User: The target is an HNH endonuclease signature motif containing protein from Rhodococcus, possibly just one domain of it.

Target sequence: MTRISTVEDRFFDKLSESSTGCWRWIARRDRDGYGQFRVNRRTVVAHRWAYEFLVGEIPEGLVLDHLCRERSCVNPFHLDPVTVAENVRRAQRPDLLTHCANRHPWTPESLYLPPRGGRVCRLCNRRRRGRQAAPS

Starting minibinder: QRSKIILRFLDKLTERVRKGEIDEFFLQSVRNAYEFARRKGLISDEEFQEIIKEYQERYDEEMRNR

Co-folded model of the target and the binder:
Amino acid sequence: MTRISTVEDRFFDKLSESSTGCWRWIARRDRDGYGQFRVNRRTVVAHRWAYEFLVGEIPEGLVLDHLCRERSCVNPFHLDPVTVAENVRRAQRPDLLTHCANRHPWTPESLYLPPRGGRVCRLCNRRRRGRQAAPS
Amino acid sequence: QRSKIILRFLDKLTERVRKGEIDEFFLQSVRNAYEFARRKGLISDEEFQEIIKEYQERYDEEMRNR
Repeated sequence: MTRISTVEDRFFDKLSESSTGCWRWIARRDRDGYGQFRVNRRTVVAHRWAYEFLVGEIPEGLVLDHLCRERSCVNPFHLDPVTVAENVRRAQRPDLLTHCANRHPWTPESLYLPPRGGRVCRLCNRRRRGRQAAPS
Repeated sequence: QRSKIILRFLDKLTERVRKGEIDEFFLQSVRNAYEFARRKGLISDEEFQEIIKEYQERYDEEMRNR
């Protein structure tokens, strides 16, 4: 039986899991610290490839915000598709790492992690699906 | 180890099902992750089919209750 190394095999070979659950990219990174992944003679952004592989399509015009603040992380649970404007706003609000926009702590009862990424606060009716306000 | 990483990811998905966090994109994530695990020999073809069936049944049940 002949087995060819798949793109997915090569992807997981380039990861190191941290104690915080980050999947740190250990291969080539760009000047901004984001992982670079070679696919079919093309170089792609590793965390975008990981998200599309394990979660699904990234809506056009959105970027992936690293909730863990580790640029080399490609763990989809740590990535949230957001507008550029929202990404900038979150960088100015570090309290959002531990609390929702209405200051509810992220707990097992307040936190919902949709497969498409992001965080939704179950205690916050108007803020439950904050990123859902983005146009589709 | 890459195998341990994917197994930890699968554990997180299972935890989300237990919390009732199931939607159509969740099923796609489950399929992609377990298909990779199957190809790596971490689960058998039979185990893969049983797991996918179980998640599909939980999704269908959750949709009936909404």

Every structure and binding outcome here comes from computation rather than experiment.

The first mutant combines R8→E and R16→M in the binder's first helix. The starting design has no reliable placement on the target, so neither arginine has a known partner. Is predicted binding lower or higher?

Expert: Lower. The mutant can't be placed reliably either, so contacts offer no explanation. One mutation reverses a charge and the other removes one, and this pair alone can't separate their effects.

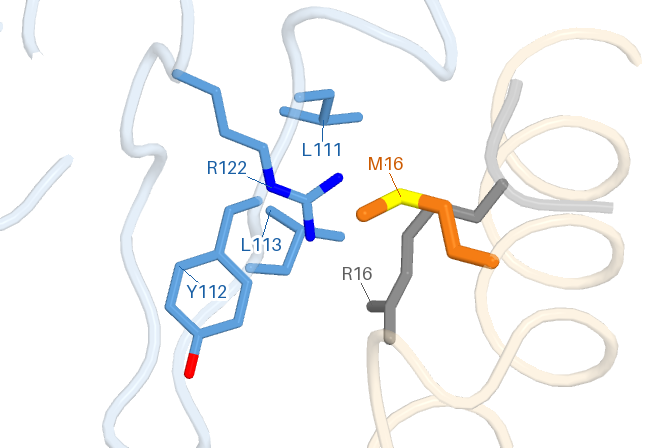
R16→M near target L111, Y112, L113 and R122, with the old binder overlaid on the new pose (old side chain gray, new one orange, target residues blue). In every panel, a dashed line is a polar contact in that particular model; the text follows the consensus of the predictions, so the two can differ.

User: Binder R2, also in the first helix, has no defined contacts. Is the R2→L mutant predicted to bind more strongly?

Expert: No, it appears comparable. Trading a charge for a hydrophobic side chain leaves the pose unresolved, and the starting design remains the running best.

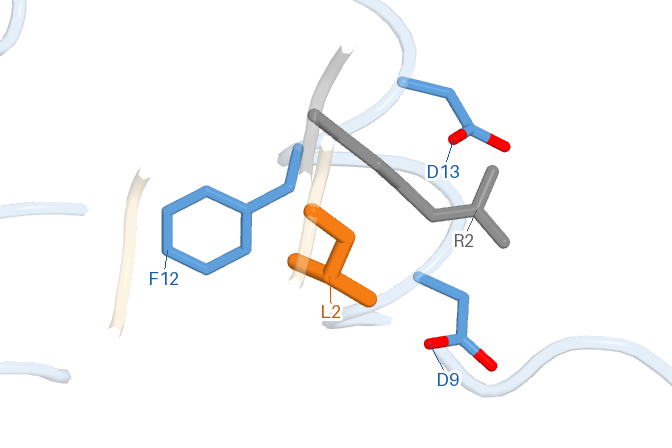
R2→L with target D9, F12 and D13.

User: Binder E21 lies in the loop between helices, likewise without an assigned partner. True or false: E21→Y would favor binding.

Expert: False; predicted binding is about the same. Tyrosine offers a broad aromatic surface, but no dependable pose emerges to show it being used.

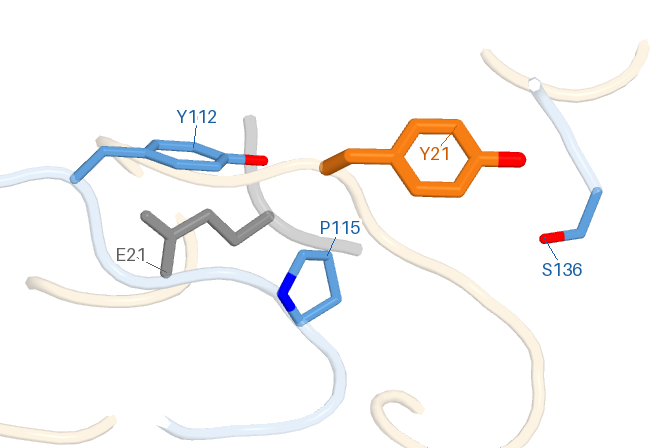
E21→Y with target Y112, P115 and S136, the old binder overlaid on the new pose.

User: Back to binder R2, whose partners are still unknown. Does R2→I make this a better binder?

Expert: No, it's predicted to be no different. The isoleucine does rest against target F12, but neither it nor leucine brings a gain, suggesting that hydrophobicity here isn't enough.

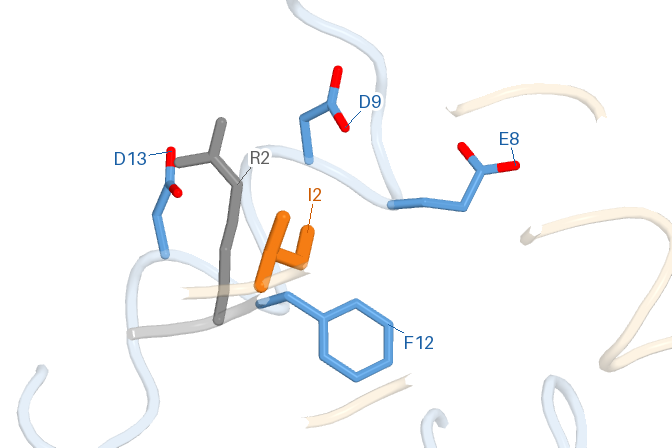
R2→I with target E8, D9, F12 and D13.

User: What's the likely effect of I6→K in the binder's first helix together with K40→D in its second? Neither original residue has established contacts.

Expert: Likely a loss in predicted binding. The pose stays uncertain. Putting a charge in place of a hydrophobic residue could be costly, as could reversing the lysine's charge, but neither can be singled out.

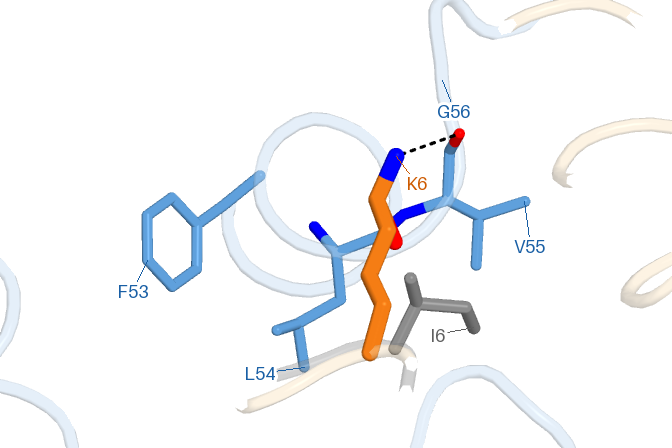
I6→K with target F53, L54, V55 and G56, the old binder overlaid on the new pose.

User: Explain how R16→M alone changes binding, starting again from that unplaced binder arginine.

Expert: It boosts predicted binding, and this mutant becomes the running best. The binder now has a defined pose, with M16 against target F77 and Y112. Flexible, uncharged methionine probably suits those aromatic rings better than arginine does. This also implicates R8→E in the first mutant's loss.

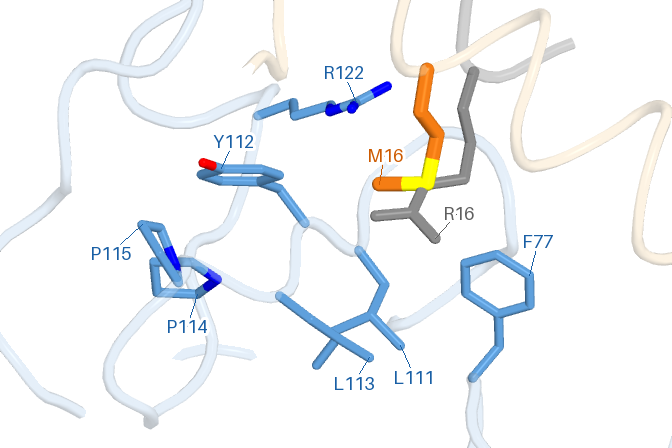
R16→M with target F77, L111 to P115, and R122.

User: With M16 carried forward, binder R39 in the second helix forms a salt bridge with target E8. Is predicted binding lower or higher after R39→A?

Expert: Much lower. The binder no longer settles into a reliable pose. Alanine has neither the reach nor the charge to pair with the glutamate, so that bridge is probably an important anchor.

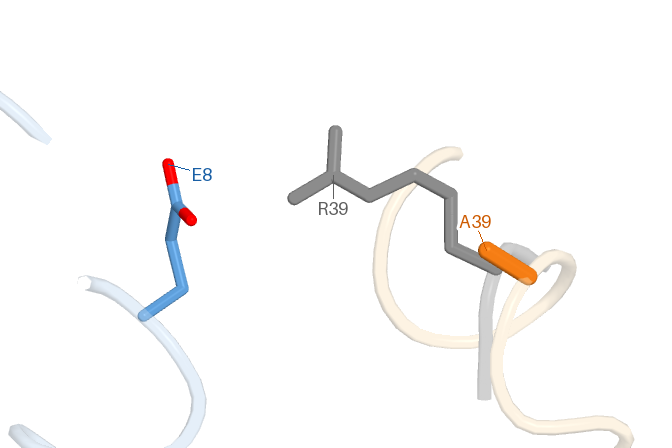
R39→A with target E8.

User: Binder G20, in the loop, makes no consistent contact with the target. Is the G20→S mutant predicted to bind more strongly?

Expert: No, it appears to bind more weakly, and its placement becomes uncertain. Contacts don't account for this. Glycine allows backbone angles that serine disfavors, which may matter for the turn between helices.

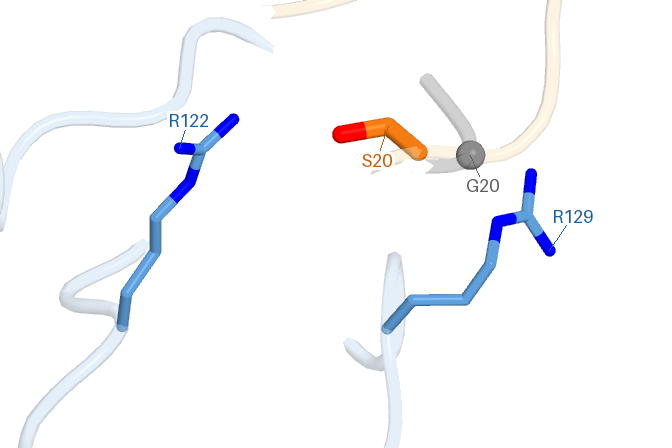
G20→S with target R122 and R129, the mutant overlaid on the earlier pose.

User: Binder D23, in the same loop, leans against target P115. True or false: relative to the running best, D23→G would favor binding.

Expert: False; it's predicted to disfavor binding, and the pose is no longer dependable. Glycine has no side chain to meet the proline. An aspartate just before a helix also often caps it, so the binder's own structure may suffer.

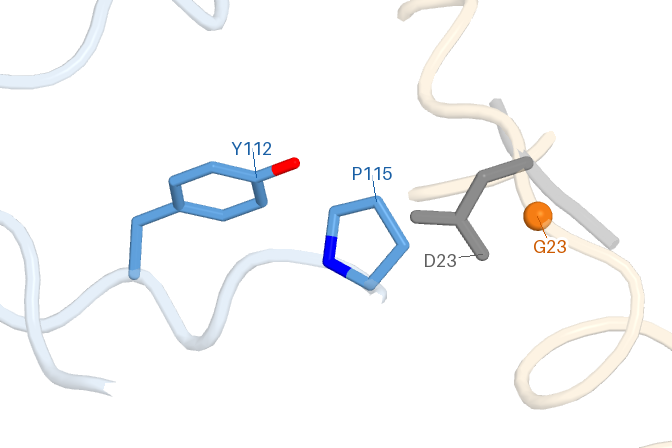
D23→G with target Y112 and P115, the mutant overlaid on the earlier pose.

User: Binder A33, in the second helix, only grazes target L54. Does A33→V make a better binder?

Expert: No, a worse one by prediction, with no clear placement. Extra bulk may crowd the helix where it approaches the target, and branched valine is also less comfortable in helices than alanine.

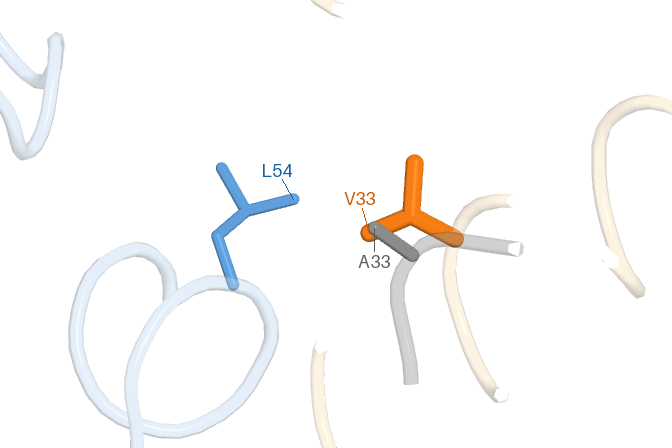
A33→V with target L54.

User: One turn earlier, binder S29 hydrogen-bonds to the backbone of target L54. It also lies against target V55, and their backbones share a hydrogen bond. What's the likely effect of S29→K?

Expert: Likely a large loss in predicted binding. No trustworthy pose remains. A small serine can sit right against the target's backbone, where a long, charged lysine probably doesn't fit.

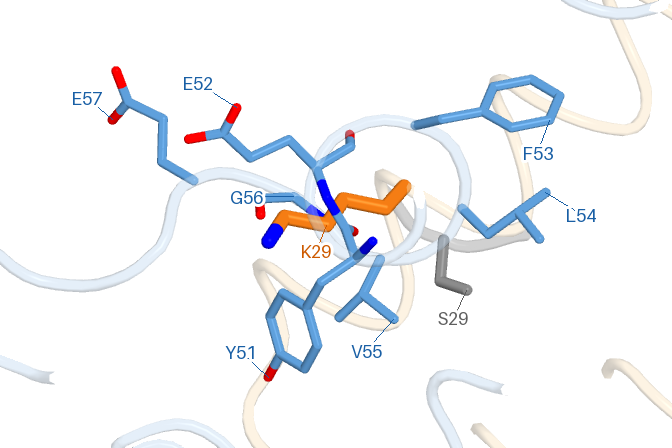
S29→K with target Y51 to E57, the mutant overlaid on the earlier pose.

User: Binder E24, at the start of the second helix, has no lasting target contact. Briefly, how does E24→D change binding?

Expert: It boosts predicted binding, making this the running best. D24 has no regular partner either, but the pose shifts. Binder F25 gains contact with target F77, while binder E21 loses target Y112 and its salt bridge to target R122, and binder D23 leaves target P115. The benefit seems indirect: the shorter side chain may alter the start of the helix and seat F25 better.

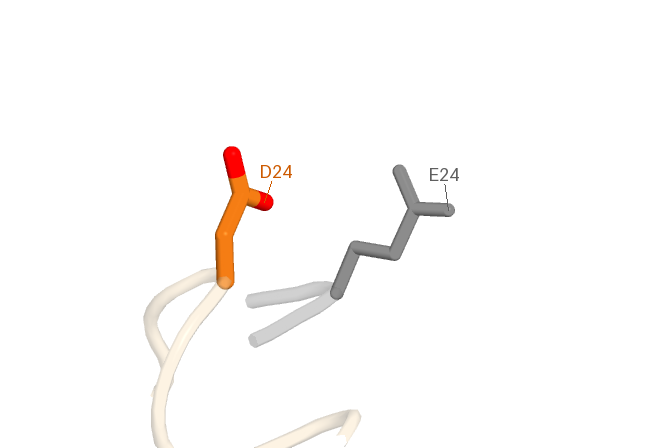
E24→D, with the old binder overlaid on the new pose and no target residue near enough to draw.

User: The running best now carries M16 and D24. Binder L13 touches target F77, and binder F25 nestles among target Y51, V55, P76, F77 and R103. Is predicted binding lower or higher after L13→Y with F25→I?

Expert: Far lower, and the pose becomes unreliable. Tyrosine may be too bulky at one position, while isoleucine may be unable to replace a broad ring at the other. Either or both could be responsible.

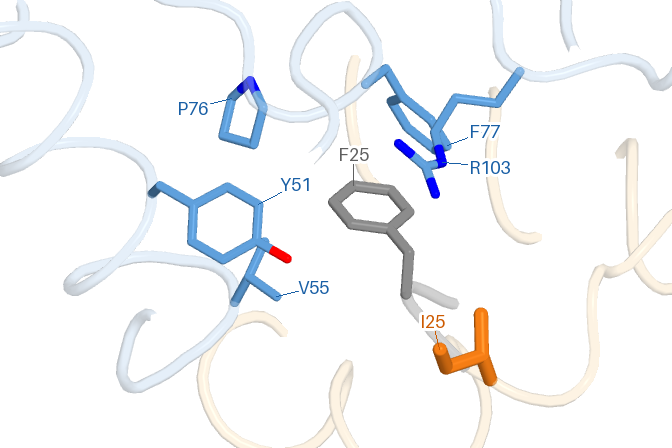
F25→I with target Y51, V55, P76, F77 and R103, the mutant overlaid on the earlier pose.

User: Binder E21 now has no stable partner, and binder A33 still just brushes target L54. Is the mutant with E21→D and A33→F predicted to bind more strongly?

Expert: No, it appears to bind more weakly. Binder F33 does press against target L54, and binder D21 skims target L113, but the pose moves. Binder I5 picks up target E17 and binder F26 picks up target P115. Meanwhile binder L13 loses target F77, binder F25 loses target Y51, and binder S29 loses its hydrogen bond to target L54. As with valine, bulk at position 33 may displace the helix, though E21→D could contribute.

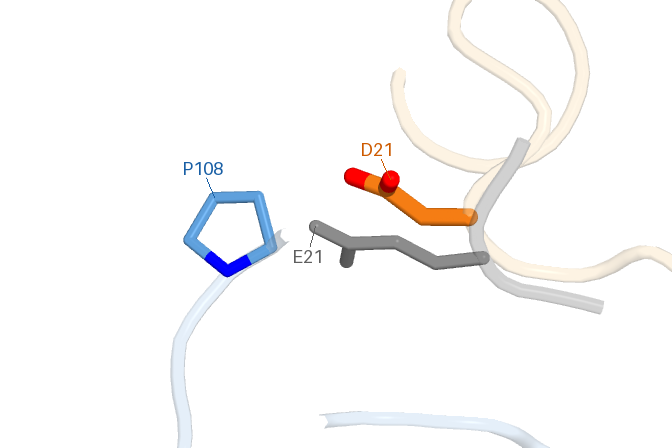
E21→D with target P108, the old binder overlaid on the new pose.

User: Binder L13 sits against target F77 in the running best. True or false: L13→A would favor binding.

Expert: False; it's predicted to disfavor binding sharply, leaving no credible pose. Alanine is probably too short to reach the ring. Together with the tyrosine-containing mutant, this suggests that leucine's size and shape suit the spot, although only alanine is tested alone.

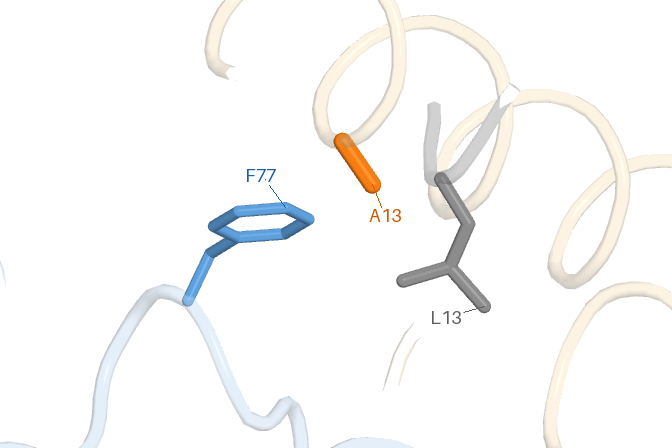
L13→A with target F77.

User: In the binder's first helix, K4 has no persistent target contact, while I5 touches target F12, L15 and W23. Do K4→R and I5→L together make a better binder?

Expert: Yes, a far better one by prediction, and it becomes the running best. Binder L5 keeps those three partners and adds target E17, while binder R4 stays unpaired. Elsewhere, binder I6 loses target F12, and binder S29 loses its hydrogen bond to target L54 and its packing against target V55. Binder K19 also comes near the like-charged target R126. Leucine may fit the hydrophobic patch better and favors helices more than isoleucine does, but neither mutation is isolated, so the credit belongs to the pair.

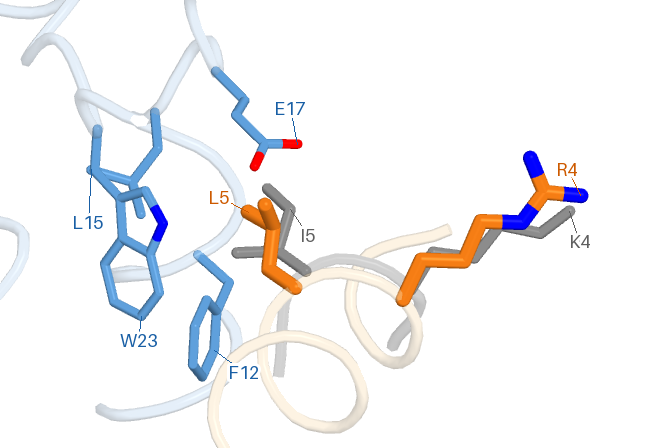
I5→L and K4→R with target F12, L15, E17 and W23.

User: Which design is best overall?

Expert: That one, carrying K4→R, I5→L, R16→M and E24→D. It's predicted to bind far better than the starting design, with a confidently modelled interface.

Its sequence: QRSRLILRFLDKLTEMVRKGEIDDFFLQSVRNAYEFARRKGLISDEEFQEIIKEYQERYDEEMRNR

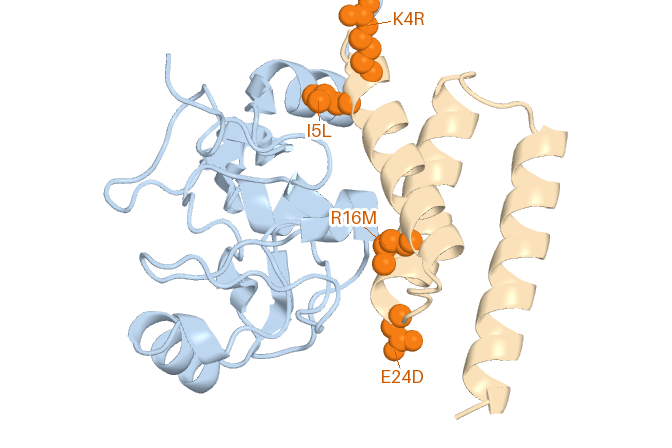
The whole final complex, with the target pale blue, the binder pale orange and side chains that differ from the start as orange spheres.

User: What does this target want from a binder?

Expert: The predictions favor well-fitted hydrophobic side chains on two patches. Around target F77, binder L13 and M16 supply nonpolar chains, and binder F9 and F25 supply rings that also reach target P76. Around target F12, L15 and W23, leucine at binder position 5 serves well, with binder F36 covering target F12 and F53. Binder Q28 and N32 line target V55 and L54, with N32 hydrogen-bonding to the V55 backbone.

They also favor positive charges facing the target's acidic residues. Binder R39 pairs with target E8, the best-supported bridge. Binder K40 pairs with target D9, and binder R8 with target E17, which may explain the losses in the mutants that reverse those charges. Binder R2 pairs with target D13 but appears replaceable, at least in the starting design.

Within the binder, the predictions favor keeping G20 and D23 in the loop, aspartate at 24, and small residues at 29 and 33. They argue against shrinking L13, stripping the charge from R39, or adding bulk where the second helix runs close to target L54 and V55.